# Side-chain swaps in a minibinder against KdpE

The target is the KDP operon response regulator KdpE.

Target sequence: MKVLMIEDDAQIVDSVAWAFRMRWPDVEFTSTDSGERGASLAKETRPDLVILDLGLPDIPGFEVLKNIRQFSTMPIIILTARKDEFDIVKALEAGADDYLVKPFRQMELLSRIKALLRRSASPAPESTMSVGELKLSPATGVLHYQNKEIPLTRTEEIIVSKLMQSAGGVVTYTALAEALWNDYYPDCVAALRVYIRQLRQKIEADVDNPKVILNKHGVGYMLANSARPTE

Starting binder sequence: SLRERAFEAFLRAVRRQAELEGDEEAAERFRETLEKVAEFLPDEDVFELLVDFMDGDKYAGSDAPEVQEAKRLLREYLAELRRRR

In silico complex, binder last:
């Protein structure tokens, strides 16, 4: 397993590298202090996960994120010094799978990374899930809908899988948060809203008038009746 | 101090394991990195990771006195840190 960290603060890099060595000694951990070099490394080496600081010295971290998303759906967790919801939302909309605000606890970072990688730890071929016109292949993370193949990020796949498992019933914010993070925390509804918007951009004909992924206001999300199994 | 004893017990356990694996220098690299990181991170973060490390595959089932002493002291110091909060 390969992890690439794109971060210019050497103390942060050293601390994260040490935490990986302690927790996952078999992981190949590499780092760079340059966004341009980081984007090139992500393409050349195809890491299993990227840790990306938004505040890079050479190019905006948003540009690195966009560059990686042109060729890959690999898990990306962002680090940000800003607690400003606007910057976090922008990064998630650009395709990041999770975020942490600095300063962060090392065990929290490792826990979030473990959750993002949980799909790749699944050893056996799983049955393709089908609900209405939606067909999800867990082995590939590709969603099929109306003759389109829609690649999903790990976060998106977990959400879609949870919605499909409920067969059109409501999946609560708490249930989604537990599926994503093994926990529930105050900001999860805001993050879930962004992830649902990203899914809608990939699935819906009109993001502002969804027909597949619906809100249950104040409770959670659900698949529409037209997406439910017949019978 | 309890902190110093916990660090030394941890390093003895790691040194013993490194000798068994034929990489005596691994323990010294661990010590150097640990001391550097401990200057930057709060003790609670550091010792949570050390406790988690001793529960890993190489150490979880070990009866070695060095490992058992490390587990005991690390948990004792971590409990003291959490009691002060």
């Amino acid at each position: 397993m390969k992890v690439l960290m794109i971060e210019d603060d050497a103390q942060i890099v050293d601390s994260v590298a040490w935490a990986f060595r302690m927790r996952w000694p078999d992981v190949e951990f590499t780092s760079t202090d340059s966004g341009e070099r980081g984007a090139s490394l992500a393409k050349e080496t195809r890491p299993d996960l990227v840790i990306l600081d938004l505040g890079l010295p050479d190019i905006p971290g948003f540009e690195v994120l966009k560059n990686i998303r042109q060729f890959s759906t690999m898990p990306i967790i962002i680090l940000t010094a800003r607690k400003d919801e606007f910057d976090i939302v922008k990064a998630l909309e650009a395709g990041a799978d999770d975020y942490l605000v600095k300063p962060f606890r090392q065990m929290e970072l490792l826990s979030r990374i473990k959750a993002l990688l949980r799909r790749s730890a699944s050893p056996a071929p799983e049955s393709t899930m089908s609900v209405g016109e939606l067909k999800l292949s867990p082995a590939t993370g590709v969603l099929h809908y109306q003759n389109k193949e829609i690649p999903l990020t790990r976060t998106e796949e977990i959400i879609v899988s949870k919605l499909m498992q409920s067969a059109g019933g409501v999946v609560t914010y708490t249930a989604l948060a537990e599926a994503l993070w093994n926990d529930y925390y105050p900001d999860c509804v805001a993050a879930l809203r962004v992830y649902i918007r990203q899914l809608r951009q990939k699935i819906e004909a009109d993001v502002d008038n969804p027909k597949v992924i619906l809100n249950k206001h104040g409770v959670g999300y659900m698949l529409a009746n037209s997406a439910r199994p017949t019978e | 101090s309890l902190r110093e004893r916990a660090f030394e017990a941890f390093l003895r356990a790691v040194r013993r394991q490194a000798e068994l694996e034929g990489d005596e220098e691994a323990a010294e690299r661990f010590r150097e990195t640990l001391e550097k990181v401990a200057e930057f991170l709060p003790d609670e973060d550091v010792f949570e990771l050390l406790v988690d490390f001793m529960d890993g595959d190489k150490y979880a089932g070990s009866d070695a006195p060095e490992v058992q002493e490390a587990k005991r002291l690390l948990r004792e110091y971590l409990a003291e840190l959490r009691r002060r909060r």

All structures and binding outcomes here are computed predictions, based on a model's assessment of the interface rather than on measurement.

1. Lys36His with Glu48Lys gives a far poorer predicted binder than the starting design, which serves as the first parent. Lys36 has no stable target contact, but Glu48, in helix 3, forms a salt bridge with target Arg105 and rests against target Met107. A lysine there could repel the arginine, although the model cannot place this design reliably and neither swap is isolated.

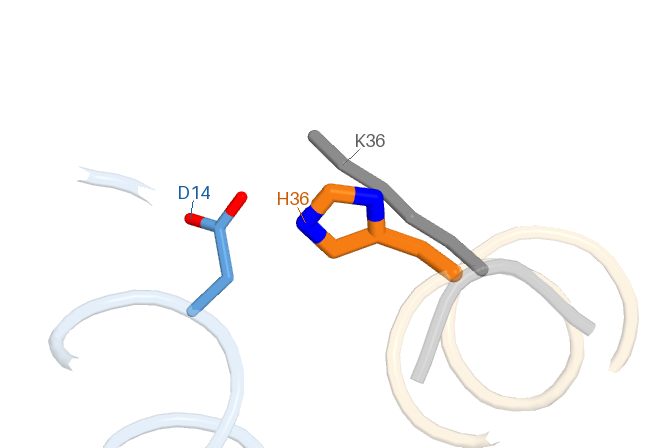
Lys36His overlaid on the parent's pose near target Asp14, with the old side chain gray, the new one orange and the target blue. These views use one predicted model apiece and draw its polar contacts as dashes; some don't hold up in repeat predictions, and the text doesn't count them.

2. With Val46Glu and Glu48Leu, both in helix 3, the design is much less likely to bind, by the model, and has no dependable pose. Leucine cannot keep the salt bridge to target Arg105, while glutamate puts a charge where Val46 only grazes target Trp18. Either change could contribute.

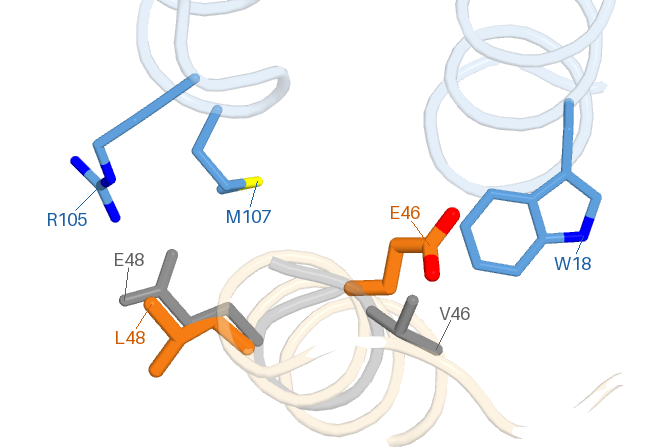
Val46Glu and Glu48Leu overlaid on the parent's pose, with target Trp18, Arg105 and Met107.

3. Phe53Ile, in helix 3, makes a better predicted binder and becomes the parent. Phenylalanine lies against target Met22, whereas isoleucine meets both Met22 and Arg23. Binder Leu49 also trades target Ala19 for those two residues. The smaller, branched side chain may let the helix settle more snugly on this patch.

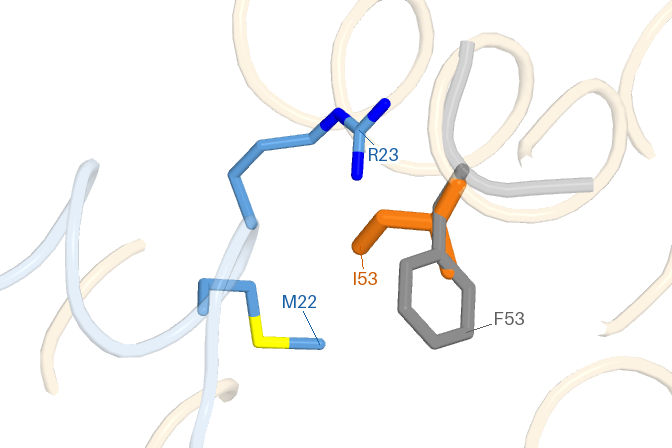
Phe53Ile beside target Met22 and Arg23, with the old binder overlaid on the new pose.

4. Phe40Trp, in helix 2, yields a poorer predicted binder. Tryptophan keeps the phenylalanine's contacts with target Asp14, Ser15 and Trp18 and adds Gln11. These contacts do not explain the decline, though the larger ring may fit less comfortably.

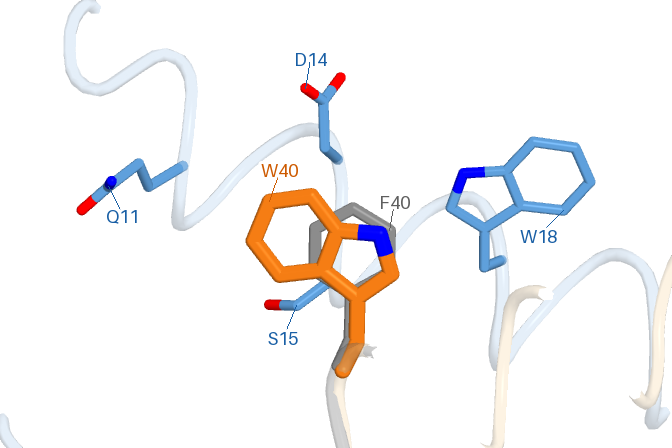
Phe40Trp with target Gln11, Asp14, Ser15 and Trp18.

5. Pairing Lys36Gln with Glu48Tyr makes binding far less likely, by the model, and leaves the pose uncertain. In the parent, Lys36 leans on target Trp18 and Glu48 pairs with target Arg105. Tyrosine offers no negative charge, so loss of that salt bridge is again a plausible cause.

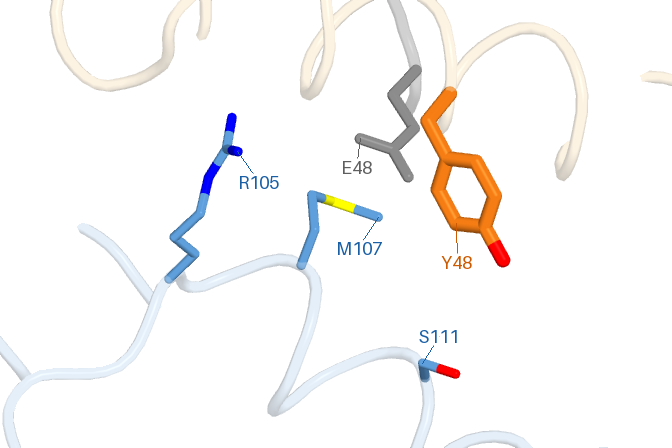
Glu48Tyr with target Arg105, Met107 and Ser111.

6. The design carrying Glu48Asp and Leu50Tyr is a much poorer predicted binder, with no reliable placement on the target. Aspartate keeps the charge but may be too short to reach target Arg105. Alternatively, tyrosine may crowd the site where Leu50 just brushes target Met22.

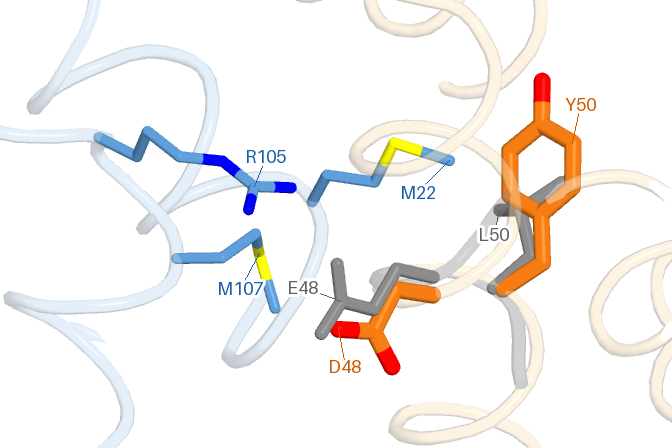
Glu48Asp and Leu50Tyr with target Met22, Arg105 and Met107.

7. Asp23Asn, in a binder loop, leaves predicted binding essentially unchanged, and the parent is retained. Neither side chain holds a lasting target contact, which probably explains why removing the charge matters so little. Elsewhere, binder Asp52 picks up target Met107 without evident benefit.

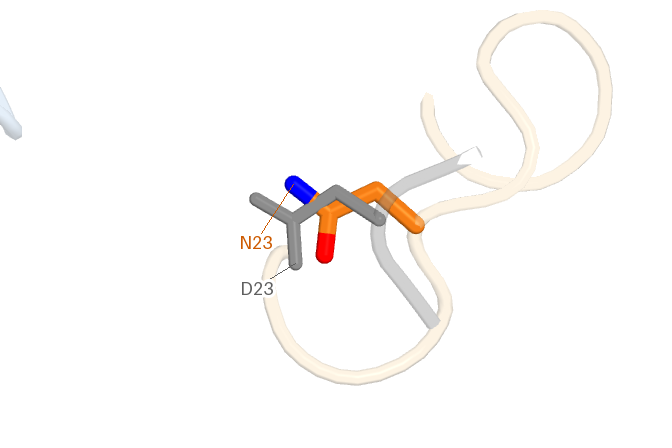
Asp23Asn in the binder, with no target residue near enough to show.

8. Asp45Met, in helix 3, is far less likely to bind, by the model. Aspartate forms a salt bridge with target Arg105 and touches Met107, while methionine merely lies against the arginine. Binder Glu44 gains a bridge to Arg105, but binder Arg85 brings a like charge close to it, and binder Phe10 and Leu49 lose target Met22. The substitute bridge apparently cannot offset these changes.

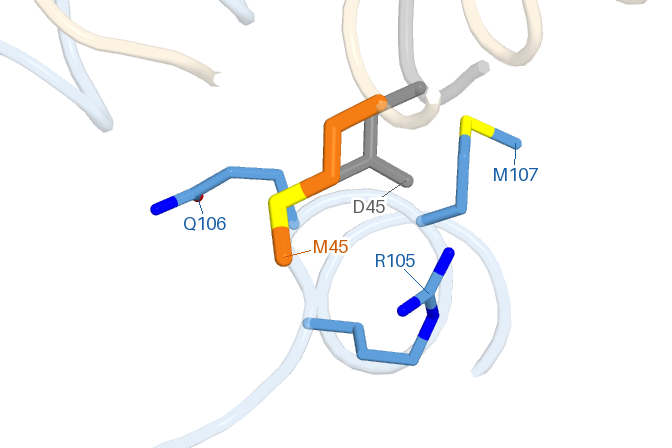
Asp45Met with target Arg105, Gln106 and Met107.

9. Asp45Val produces a much poorer predicted binder. Valine touches target Gln106 in place of Arg105 and Met107, and binder Leu41 and Leu49 shift their contacts. A small nonpolar group seems a poor replacement for an acid beside the target's arginine.

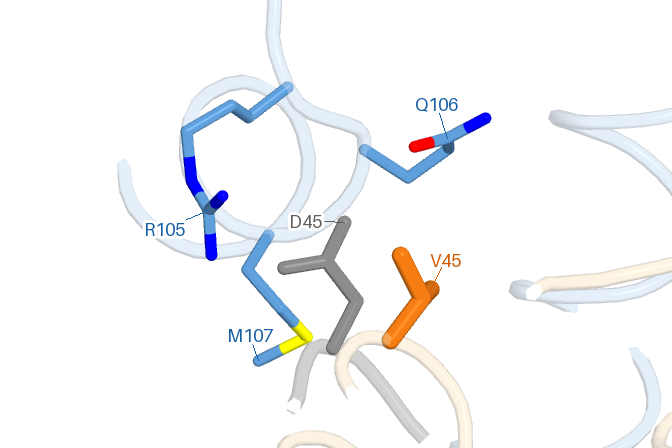
Asp45Val with target Arg105, Gln106 and Met107.

10. With Asp45Leu, the model finds binding far less likely. Leucine sits against target Gln106 and Met107, but the bridge to Arg105 is gone. Binder Phe10 and Thr33 also lose target Met22, and Thr33 loses target Trp18. All three nonpolar replacements thus suggest that hydrophobic contact cannot stand in for the acid here.

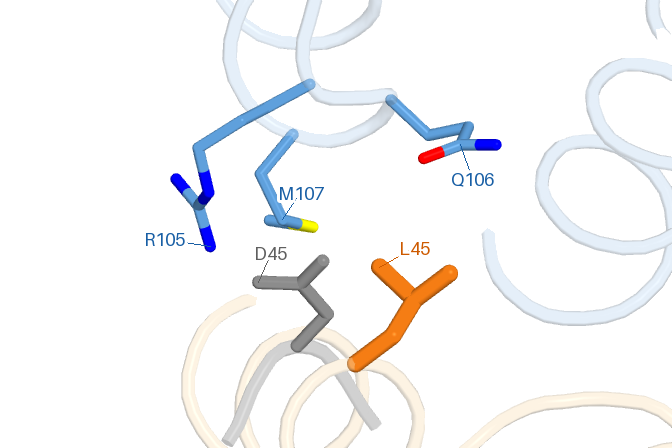
Asp45Leu with target Arg105, Gln106 and Met107.

11. Asp45Glu and Phe47Ile together give a better predicted binder, and both are carried forward. The longer acid lies along target Arg105 and hydrogen-bonds to the backbone of Gln106, while binder Glu44 takes up a salt bridge to Arg105. Binder Leu49 gains target Ala19, and binder Leu50 gains target Met22. Position 47 has no persistent target contact before or after, so the contacts point toward Glu45, but the two effects cannot be separated.

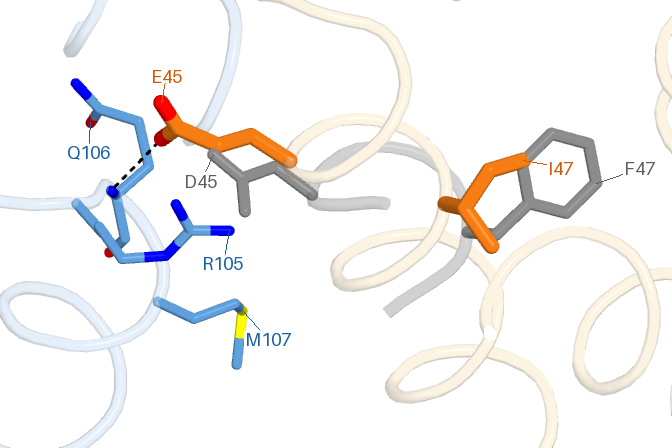
Asp45Glu and Phe47Ile with target Arg105, Gln106 and Met107.

12. Combining Val37Ile and Asp52Trp results in a far poorer predicted binder. In the parent, Asp52 of helix 3 forms salt bridges with target Arg23 and Lys114. Tryptophan spreads over target Arg23, Trp24, Met107 and Leu110 but balances neither charge, probably a costly exchange. In helix 2, Ile37 keeps valine's contact with target Trp18 but loses Met22, which may also matter.

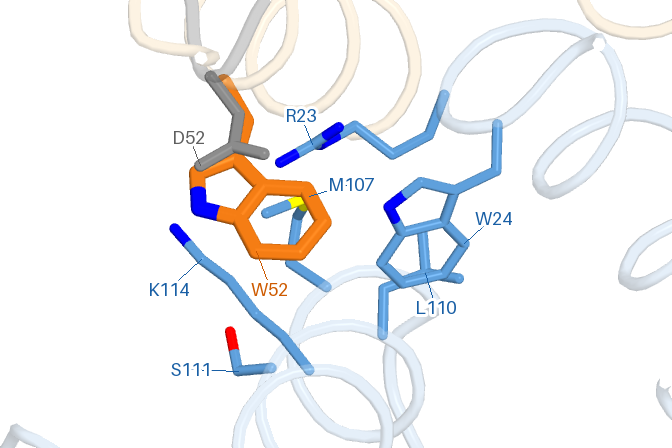
Asp52Trp with target Arg23, Trp24, Met107, Leu110 and Lys114.

13. Phe30Glu with Asp52Ile is much less likely to bind, by the model. Glu30, in helix 2, keeps the contact with target Met22 and adds a hydrogen bond to Trp18 and a salt bridge to Arg21. Ile52 still touches target Arg23 and Met107 but gives up the aspartate's salt bridges, and the binder shifts on the target. The new polar contacts appear insufficient to compensate.

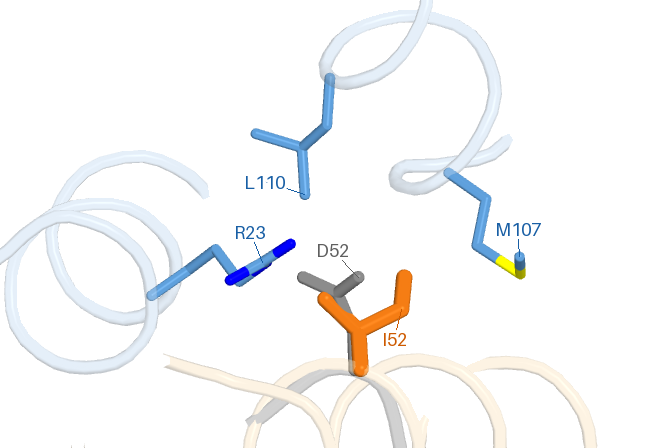
Asp52Ile near target Arg23, Met107 and Leu110, with the old binder overlaid on the new pose.

14. Phe30Ala and Phe40Leu make binding more likely, by the model, and this design becomes the parent. Alanine only skims target Met22, where phenylalanine made fuller contact, and Leu40 preserves the contacts with target Asp14 and Trp18. Neither aromatic ring of helix 2 seems necessary, but the contacts do not reveal why the pair helps or which swap is responsible.

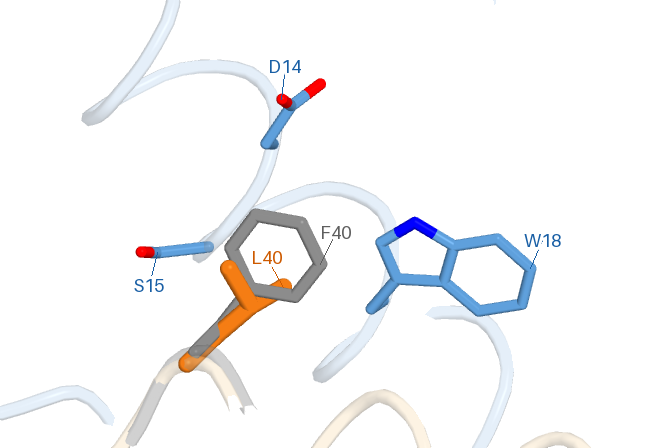
Phe40Leu with target Asp14, Ser15 and Trp18.

15. Leu34His, in helix 2, is a far poorer predicted binder. Leucine sits against target Met22, which histidine hardly reaches. Binder Phe10 also loses that methionine, and binder Leu49 loses target Arg23. The polar ring probably loosens the hydrophobic cluster around Met22.

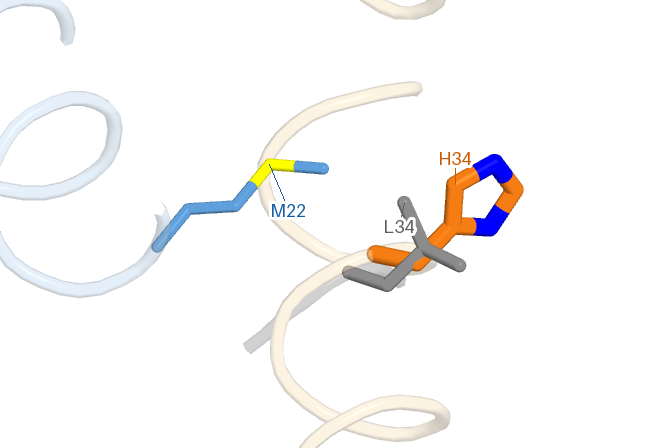
Leu34His beside target Met22.

16. After Ala30Tyr and Val37Trp, the model rates binding as much less likely. Tyr30 makes fuller contact with target Met22, while Trp37 keeps Met22 but exchanges target Trp18 for Ala19. Binder Leu49 and Leu50 both lose Met22, suggesting that added bulk on helix 2 holds helix 3 away from it.

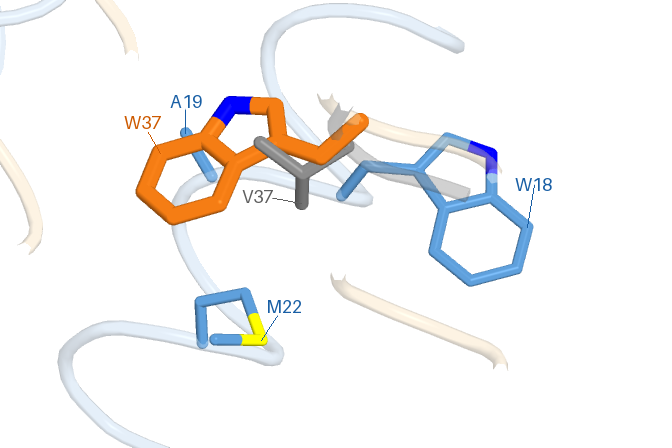
Val37Trp with target Trp18, Ala19 and Met22.

17. Leu49Phe, in helix 3, gives a much poorer predicted binder. Leucine contacts target Ala19, Met22 and Arg23, whereas phenylalanine leaves Met22 and extends to Gln106, Met107 and Leu110. Binder Asp52 also loses its salt bridge to target Lys114. The ring reaches more of the target, but apparently at the expense of more useful interactions.

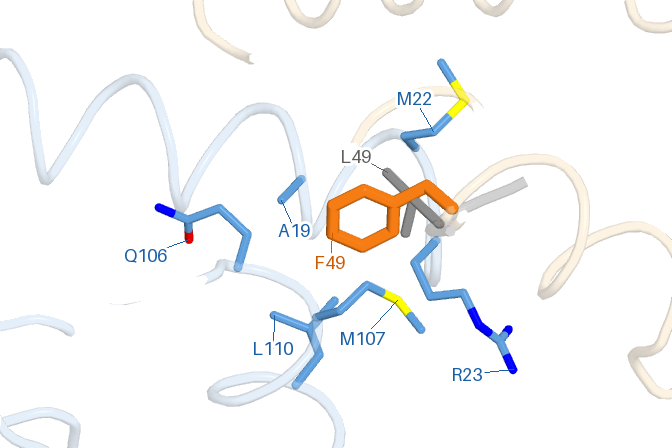
Leu49Phe with target Ala19, Met22, Arg23, Gln106, Met107 and Leu110.

18. Glu45Pro with Leu50Phe is far less likely to bind, by the model, and no trustworthy pose emerges. Proline cannot reproduce the glutamate's hydrogen bond to target Gln106 and may disturb helix 3. Phenylalanine may also be too large for the leucine's place against target Met22.

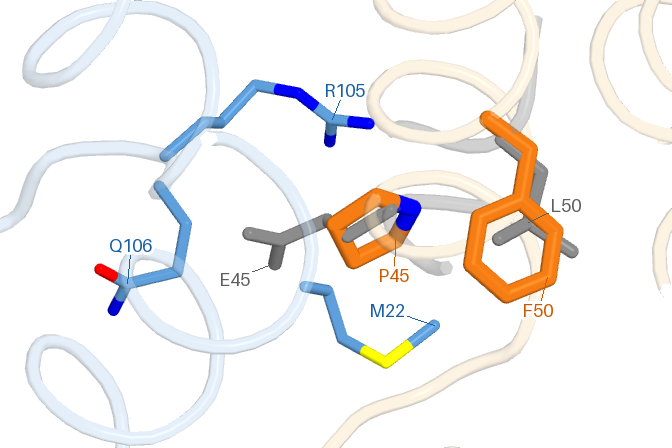
Glu45Pro and Leu50Phe with target Met22, Arg105 and Gln106.

Design 14 is the best overall and a far better predicted binder than the starting design. It carries Phe30Ala, Phe40Leu, Asp45Glu, Phe47Ile and Phe53Ile, and its interface is modelled with confidence.

Final binder sequence: SLRERAFEAFLRAVRRQAELEGDEEAAERARETLEKVAELLPDEEVIELLVDIMDGDKYAGSDAPEVQEAKRLLREYLAELRRRR

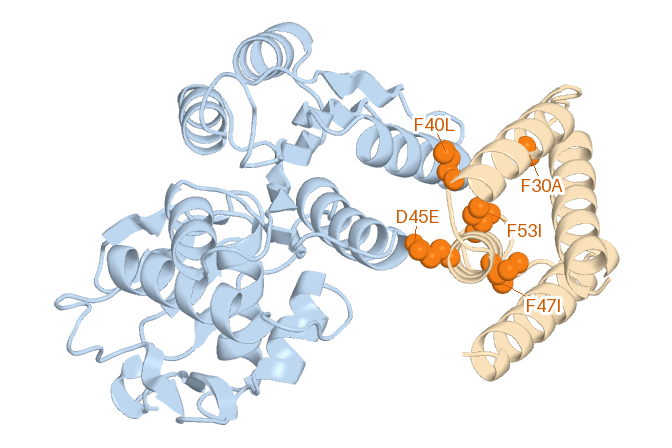
The final complex, with the target pale blue, the binder pale orange and the side chains that differ from the start as orange spheres.

The predictions favor a closely fitted, largely nonpolar surface around target Trp18 and Met22. Binder Phe10, Thr33, Leu34, Val37, Leu49, Leu50 and Ile53 surround the methionine, while Thr33, Lys36, Val37 and Leu40 cover the tryptophan. Aliphatic side chains of modest size suit this region, most clearly at positions 34, 49 and 53, where single swaps test the point. The case for Ala30, Val37, Leu40 and Leu50 rests on paired swaps.

Beside this patch, the predictions favor acids facing the target's basic residues. Binder Glu45 meets target Arg105 and the Gln106 backbone, binder Glu48 bridges to Arg105, and binder Asp52 bridges to target Arg23 and Lys114. Nonpolar residues at binder position 45, histidine at 34, tryptophan at 40 and phenylalanine at 49 are best avoided, as is replacing Glu48 or Asp52, although those two are changed only alongside other swaps. For predicted binding, keeping the charge pairs and the fit around Met22 appears to matter more than touching additional target residues.